# Designing a minibinder for a DUF4845 domain-containing protein from Chromatiaceae

Target sequence: MLALAAFFVTLLVRMGPSYMTYFQVRSLMDRVIEKPELRGAGTRQVLAAVSRQLYIDGVRTVDKSDFQIKREGNEVFLVLDYQAQEHLGFNVDVLMHFEHRVPFPPRP

Starting binder sequence: SEEEKKKYFKEFLEIFLPPQVKFLLFISGDYNEEKAEKILKKALDKADELLENGESEYTIEVEEPIRLTILFKN

The two are predicted to dock like this:
């Protein structure tokens, strides 16, 4: 009982902040793509806006280098792709791959 | 021994994966008991295949938003 409880507490402490950061950044992405001044903006302008929003929100573990602007056909996406690795104990690590993509409206 | 390591890893996954799958589905808003069980079954079946092949690294894909890779060292 105690060993199992300690294991779950360790999971919460090691993985919880990474999950929280992911959802914080996911919400940030939704806010950035809604900005009207970024419609039709180039990659540099969009990533700068992302970087500013990360700073405003206090996010320090993810930065603009984890984001890409990808074109797939006639659609443009803001793509988040990063990973976090935590040691869980014994001989077990976990590598968390976080991916999220949102469509970015093209300039009318 | 290698056989004991494989048994321990499988038992670890059976304890570790259910809370992770259910939690991820719950916070993504897609929680469904049948969906959670389907994903969990796929992951455990995949782990059995990897153990039979003697692999020490397992990538277990949970449907969005997160993919987990579990590294089980010697």
């Amino acid at each position: 009982m105690l060993a199992l409880a300690a294991f779950f507490v360790t999971l919460l402490v090691r993985m919880g902040p990474s999950y929280m950061t992911y959802f914080q950044v996911r919400s940030l992405m939704d806010r950035v793509i809604e900005k009207p001044e970024l419609r039709g903006a180039g990659t540099r302008q969009v990533l700068a806006a992302v970087s500013r929003q990360l700073y405003i929100d206090g996010v320090r573990t993810v930065d603009k280098s984890d984001f890409q602007i990808k074109r797939e056909g006639n659609e443009v996406f803001l793509v988040l792709d990063y990973q976090a690795q935590e040691h869980l104990g014994f001989n077990v690590d976990v590598l968390m791959h976080f991916e999220h993509r949102v469509p970015f409206p093209p300039r009318p | 021994s290698e056989e004991e390591k494989k048994k321990y890893f499988k038992e670890f996954l059976e304890i570790f994966l259910p809370p992770q799958v259910k939690f991820l589905l719950f916070i993504s808003g897609d929680y469904n008991e049948e969906k959670a069980e389907k994903i969990l079954k796929k992951a455990l079946d995949k782990a059995d295949e990897l153990l039979e092949n003697g692999e020490s690294e397992y990538t277990i894909e949970v449907e969005e938003p997160i993919r987990l890779t579990i590294l089980f060292k010697n």

All structures and binding outcomes here come from computational prediction, not from measurement.

## Mutant 1

The starting binder, the first incumbent, has no reliably predicted position on the target. What follows from glutamine in place of its strand residue Ile70 and leucine in place of its terminal Asn74?

Result: The mutant is a poorer predicted binder. Its placement is also uncertain, so contacts cannot explain the decline.

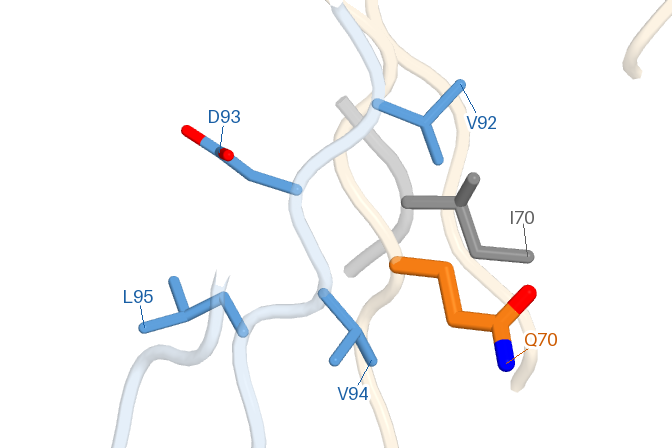
Glutamine in place of Ile70 near target Val92, Asp93, Val94 and Leu95, with the old side chain gray, the new one orange and target residues blue. Each close-up shows one of several predicted models, with close polar atoms joined by dashes; the discussion ignores those that don't recur across predictions.

## Mutant 2

The binder's first helix has no dependable contacts yet. How does it fare with leucine in place of both Ile15 and Phe16, and isoleucine in place of Phe23?

Result: This too is a poorer predicted binder, still without a settled position. Losing aromatic surface may matter, but that is conjecture.

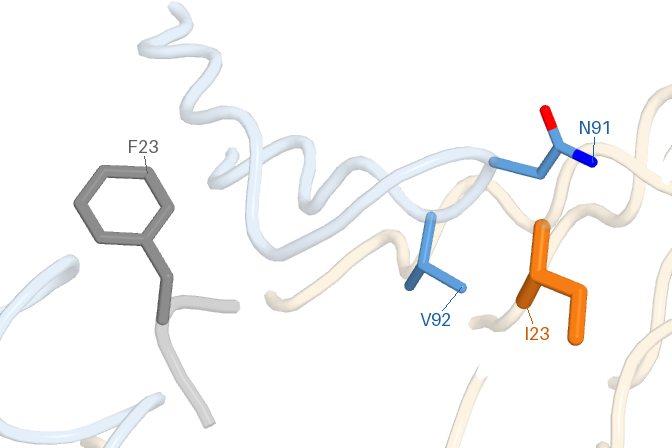
Isoleucine in place of binder Phe23 near target Asn91 and Val92, with the old binder overlaid on the new pose.

## Mutant 3

Binder Pro65 and Lys73, neither with known contacts, flank the second strand. What happens with glycine in place of Pro65 and asparagine in place of Lys73?

Result: A better predicted binder emerges and becomes the incumbent. Gly65 hydrogen-bonds backbone to backbone with target Glu99, and Asn73 does likewise with target Asn91, pairing the binder's strand with the target's. Glycine has the backbone NH that proline lacks, which may help, though neither substitution is tested alone.

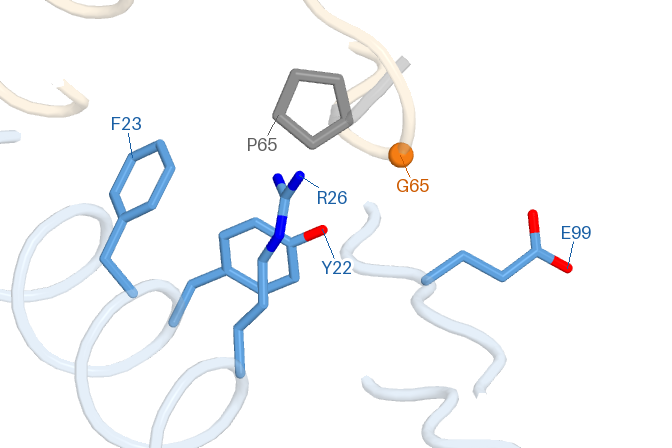
Glycine in place of Pro65, with target Tyr22, Phe23, Arg26 and Glu99.

## Mutant 4

Binder Leu24 touches target Tyr19 and Phe23, Ile27 touches target Met20 and Phe23, and Leu71 lies against target Asp93, bonded through the backbone. What about isoleucine in place of Leu24 and Leu71, with leucine in place of Ile27?

Result: The mutant is a better predicted binder, and all three substitutions carry forward. Ile24 keeps the same partners, Ile71 keeps the backbone bond, and Leu27 additionally reaches target Tyr19. Leucine may fit this hydrophobic helix face better, but other contacts shift too, so credit remains shared.

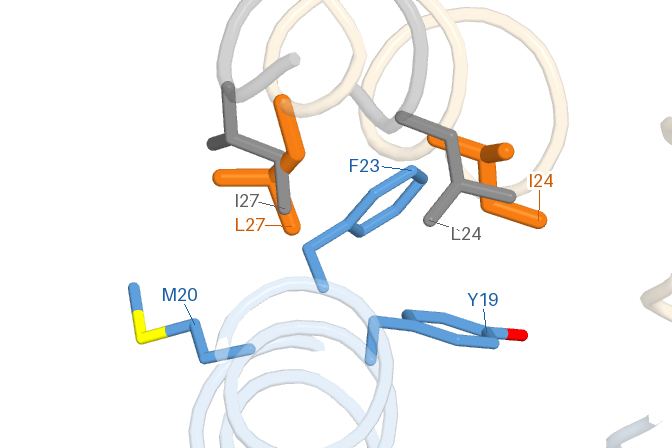
Leucine in place of Ile27 and isoleucine in place of Leu24, with target Tyr19, Met20 and Phe23.

## Mutant 5

In the binder, Phe12 rests on target Val92, Phe26 has no consistent partner, and Leu68 meets target Tyr19 and Met96. What comes of tyrosine in place of Phe12, glutamate in place of Phe26 and valine in place of Leu68?

Result: It is a much poorer predicted binder. Tyr12 adds target Phe7 and Glu26 stays unengaged, while Val68 only grazes its neighbors and binder Phe16 loses target Val94. Valine may be too short to fill the space between the target's helix and strand.

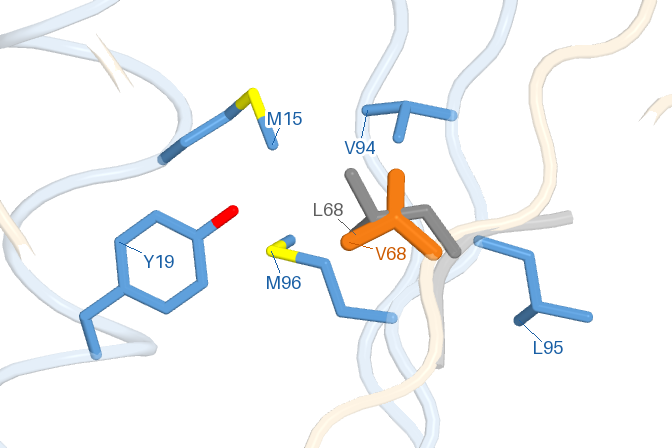
Valine in place of Leu68, with target Met15, Tyr19, Val94, Leu95 and Met96.

## Mutant 6

Binder Lys5 makes no lasting target contact, and Ile71 bonds to the backbone of target Asp93. What is the effect of arginine in place of Lys5 and lysine in place of Ile71?

Result: The mutant is about as good a predicted binder as the incumbent, which stays. Arg5 finds no partner, and Lys71 keeps the backbone bond without forming a salt bridge. Position 71 seems to work mainly through its backbone.

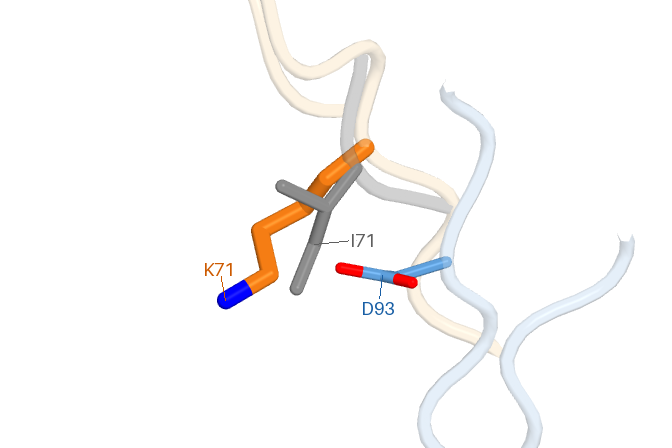
Lysine in place of Ile71, with target Asp93.

## Mutant 7

Binder Leu27 covers target Tyr19, Met20 and Phe23, while Asn73 hydrogen-bonds to target Asn91 and Asp93. How does the design respond to isoleucine in place of Leu27 and phenylalanine in place of Asn73?

Result: It becomes a far poorer predicted binder, with no trustworthy placement. Phenylalanine cannot make asparagine's side-chain hydrogen bonds, a plausible cause, especially as mutant 3 docked with Ile27 present.

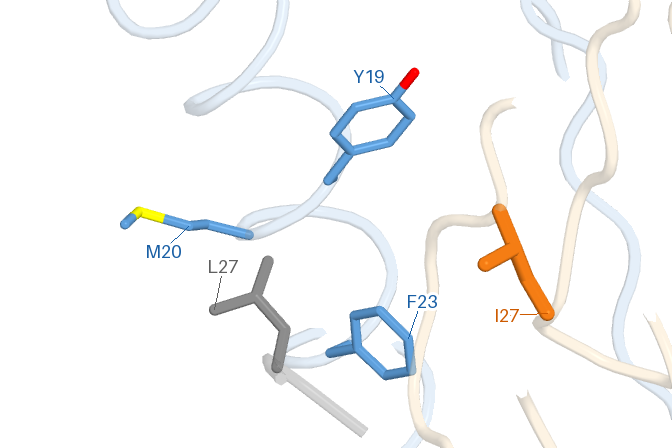
Isoleucine in place of Leu27, overlaid on the earlier pose with target Tyr19, Met20 and Phe23.

## Mutant 8

Binder Ile15 leans against target Phe7. What does valine in place of Ile15 do?

Result: Neither a better nor a poorer predicted binder results, and Ile15 stays. Val15 touches target Phe7 and Phe8, so isoleucine's extra carbon appears dispensable.

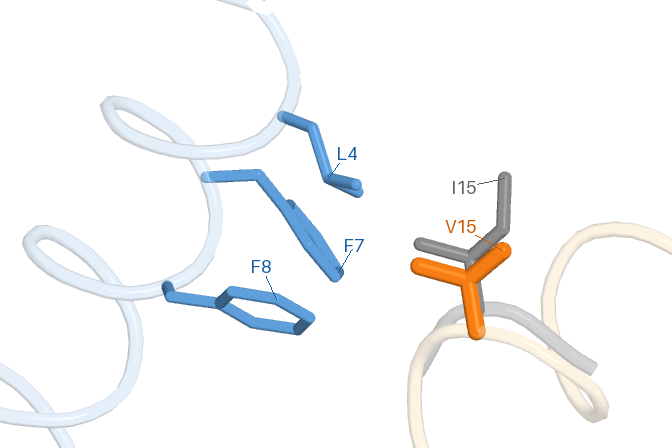
Valine in place of Ile15, with target Leu4, Phe7 and Phe8.

## Mutant 9

Binder Phe12 contacts target Val92, and Leu68 contacts target Tyr19 and Met96. What about tyrosine in place of Phe12 and aspartate in place of Leu68?

Result: The pair gives a much poorer predicted binder. Tyr12 trades target Val92 for Phe7. Asp68 hydrogen-bonds to target Tyr19 and touches Val94, but loses Met96. Burying a charge here is probably costly, although Tyr12, shared with mutant 5, could contribute to both declines.

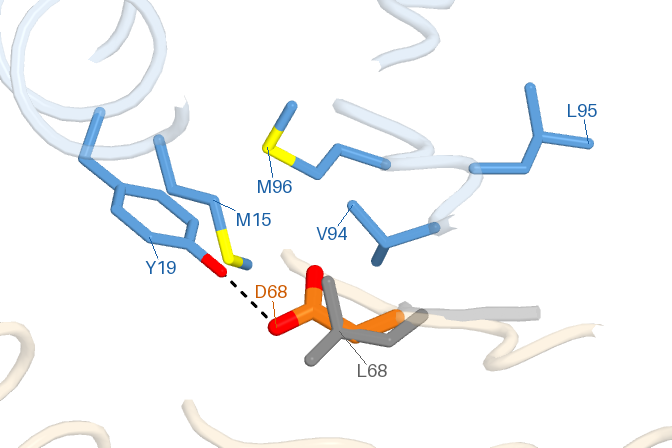
Aspartate in place of Leu68, with target Met15, Tyr19, Val94, Leu95 and Met96.

## Mutant 10

Binder Leu27 sits on target Tyr19, Met20 and Phe23, and Ile66 on target Tyr22, Phe23 and Phe98. Binder Arg67 hydrogen-bonds to target His97 and forms a salt bridge with Glu99. What follows from phenylalanine in place of Leu27, histidine in place of Ile66 and tyrosine in place of Arg67?

Result: The mutant is a far poorer predicted binder and cannot be placed with confidence. Crowding at 27, polarity at 66 or the lost charge at 67 could each be responsible.

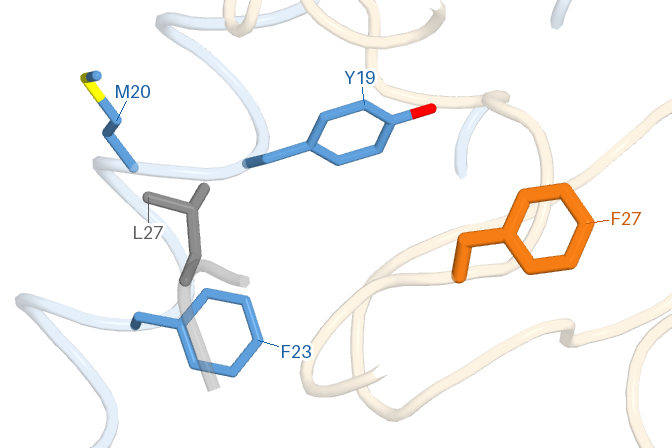
Phenylalanine in place of Leu27, overlaid on the earlier pose with target Tyr19, Met20 and Phe23.

## Mutant 11

Binder Ile15 touches target Phe7, Gly65 bonds to the backbone of target Glu99, and Arg67 engages target His97 and Glu99. What happens with glycine in place of Ile15, proline in place of Gly65 and lysine in place of Arg67?

Result: As a predicted binder it is roughly level with the incumbent, which remains. Gly15 and Pro65 only brush the target, and Lys67 keeps just the backbone bond to target His97. Meanwhile binder Phe12 gains target Phe8 and Leu11, so closer helix packing may offset the strand's losses.

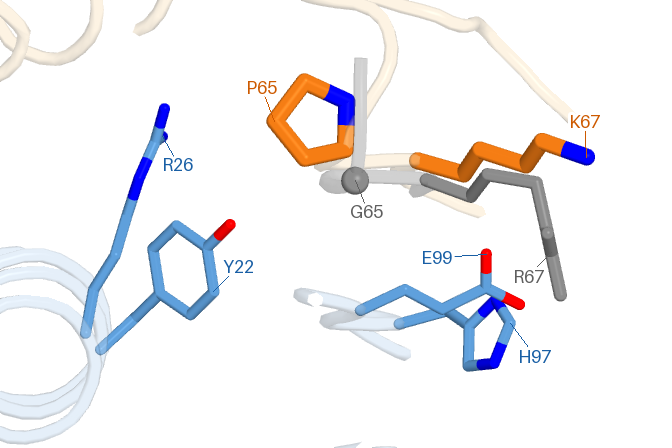
Lysine in place of Arg67 and proline in place of Gly65, with target Tyr22, Arg26, His97 and Glu99.

## Mutant 12

Binder Leu27 meets target Tyr19, Met20 and Phe23, Gly65 pairs with target Glu99, and Leu68 meets target Tyr19 and Met96. What comes of isoleucine in place of Leu27, proline in place of Gly65 and valine in place of Leu68?

Result: This is a much poorer predicted binder, whose position becomes uncertain. Altered packing and a missing backbone NH may compound each other, but their effects cannot be separated.

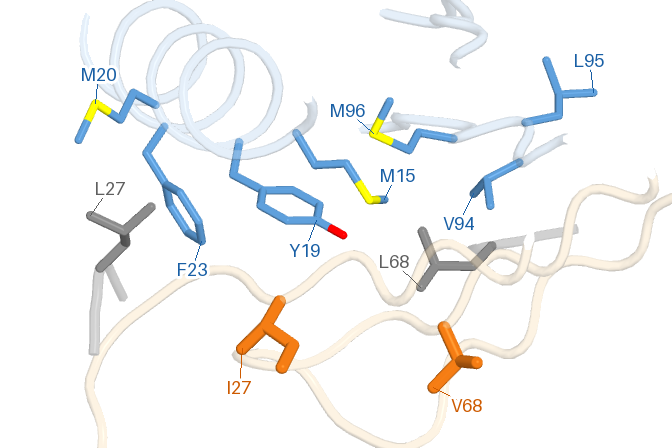
Isoleucine in place of Leu27 and valine in place of Leu68, overlaid on the earlier pose with target Met15, Tyr19, Met20, Phe23, Val94, Leu95 and Met96.

## Mutant 13

Binder Ile24 touches target Tyr19 and Phe23, and Ile71 pairs with target Asp93. How do leucine in place of Ile24 and alanine in place of Ile71 compare?

Result: They give a comparable predicted binder and are not kept. Both positions retain their partners, suggesting that 24 accepts either isomer and that 71 needs little side chain.

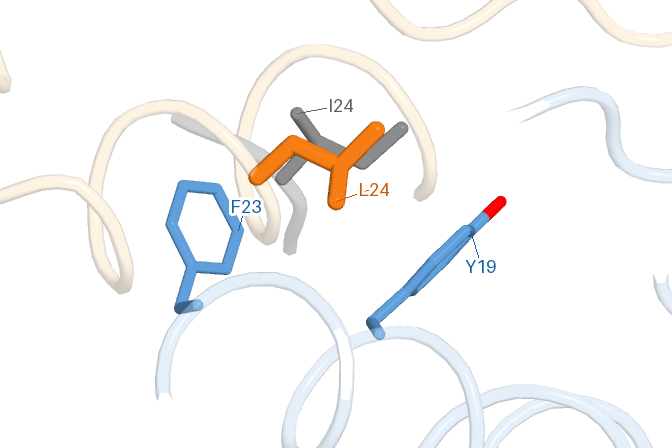
Leucine in place of Ile24, with target Tyr19 and Phe23.

## Mutant 14

Binder Ile15 contacts target Phe7, while Leu68 contacts target Tyr19 and Met96. What does phenylalanine in place of both do?

Result: The mutant is a poorer predicted binder. Yet Phe15 adds target Leu4, and Phe68 adds target Met15 and Val94. Extra contact need not mean a better fit, and either ring may be too bulky.

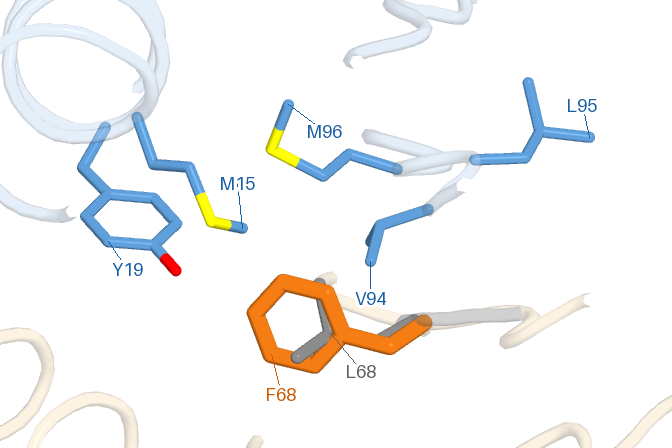
Phenylalanine in place of Leu68, with target Met15, Tyr19, Val94, Leu95 and Met96.

## Mutant 15

Binder Tyr8, in the first helix, has no regular partner, and Ile66 touches target Tyr22, Phe23 and Phe98. What about phenylalanine in place of Tyr8 and valine in place of Ile66?

Result: Together they make a better predicted binder, the new incumbent. Binder Phe8 meets target Phe90, and Val66 keeps target Tyr22 and Phe98. Binder Phe9 gains target Val92, and Phe12 gains target Phe8 and Leu88. Removing the hydroxyl may let the helix settle into this nonpolar patch, though valine could also contribute.

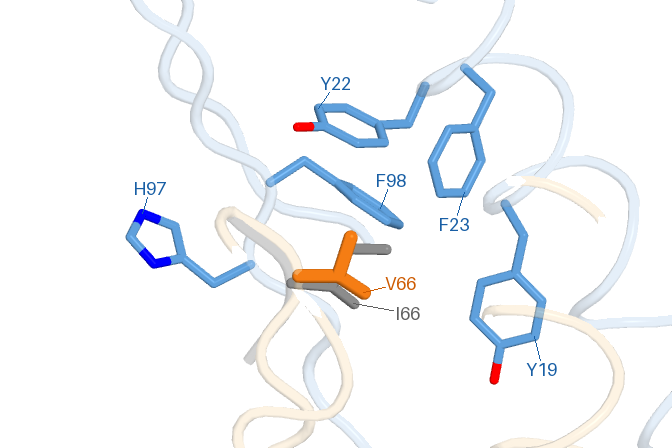
Valine in place of Ile66, with target Tyr19, Tyr22, Phe23, His97 and Phe98.

## Mutant 16

Binder Gly65 and Ile71 bond to the backbones of target Glu99 and Asp93, respectively. What is the effect of proline in place of Gly65 and lysine in place of Ile71?

Result: A far poorer predicted binder results. Lys71 keeps its bond, but Pro65 merely rests against target Glu99, and the recently gained contacts of binder Phe9 and Phe12 disappear. Proline is the likelier cause, although each substitution was tolerated in different company, in mutants 6 and 11.

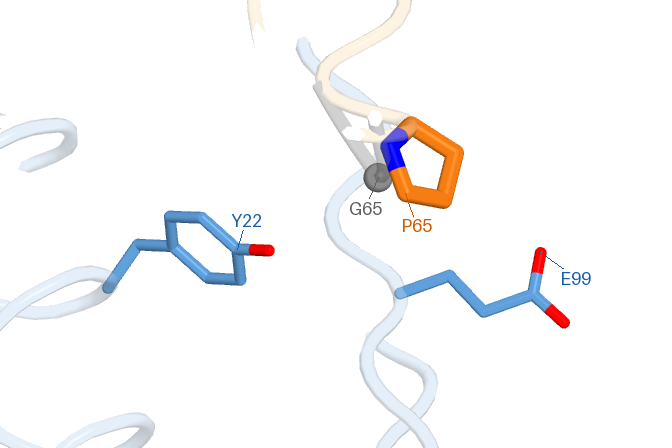
Proline in place of Gly65, with target Tyr22 and Glu99.

## Mutant 17

Binder Ile15 now lies against target Phe8. What happens with glycine in place of Ile15 alone?

Result: The mutant is a better predicted binder and takes over as incumbent. Gly15 hardly contacts target Phe8, while binder Gln20 gains target Leu12 and Leu68 regains target Tyr19. Glycine usually destabilizes helices, but here removing the side chain may let the two proteins sit closer.

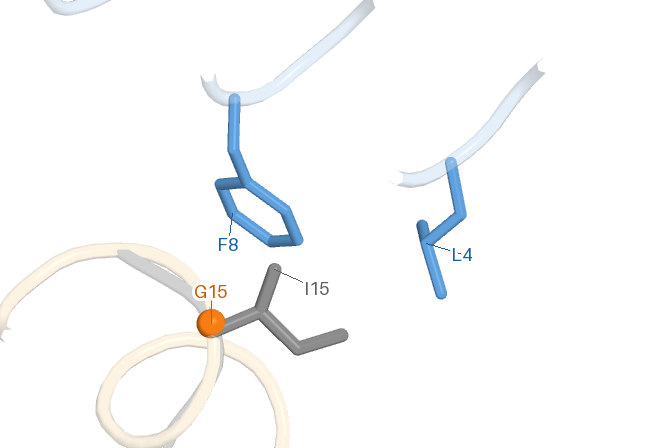
Glycine in place of Ile15, with target Leu4 and Phe8.

## What this target wants

Mutant 17 is the best design overall, a far better predicted binder than the start, with a confidently modelled interface. It combines the substitutions of mutants 3, 4, 15 and 17.

Final binder sequence: SEEEKKKFFKEFLEGFLPPQVKFILFLSGDYNEEKAEKILKKALDKADELLENGESEYTIEVEEGVRLTIIFNN

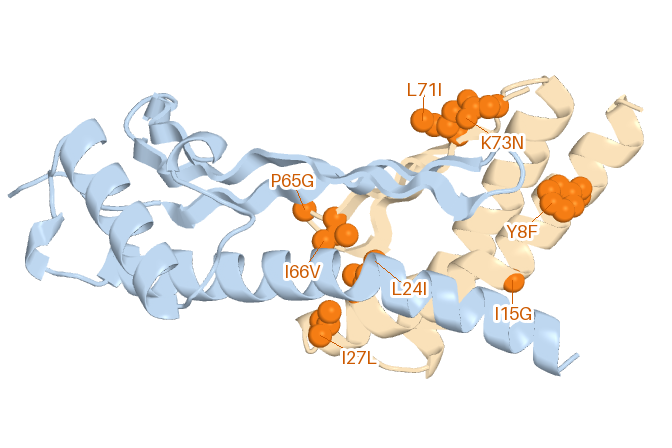
The final complex, with the target pale blue, the binder pale orange and side chains that differ from the start as orange spheres.

The predictions favor a hydrophobic helix beside a strand that pairs with the target's. On the helix, binder Phe8, Phe12 and Phe16 cover a nonpolar patch that includes target Phe8, Leu88, Phe90 and Val94. Binder Phe23, Ile24 and Leu27 gather around target Tyr19, to which binder Gln20 hydrogen-bonds. Position 15 does best with glycine, and 24 accepts leucine or isoleucine.

Along the strand, binder positions 65, 67, 69, 71 and 73 bond to the backbones of target Glu99, His97, Leu95, Asp93 and Asn91. The predictions favor glycine at 65, a small aliphatic residue at 66, arginine at 67 facing target Glu99, leucine at 68 and asparagine at 73, while 71 is permissive.

They weigh against proline at 65, tyrosine at 12, replacing Leu27 or Asn73, and shorter, charged or aromatic residues at 68. These cautions all come from combined substitutions, so the individual blame is inferred.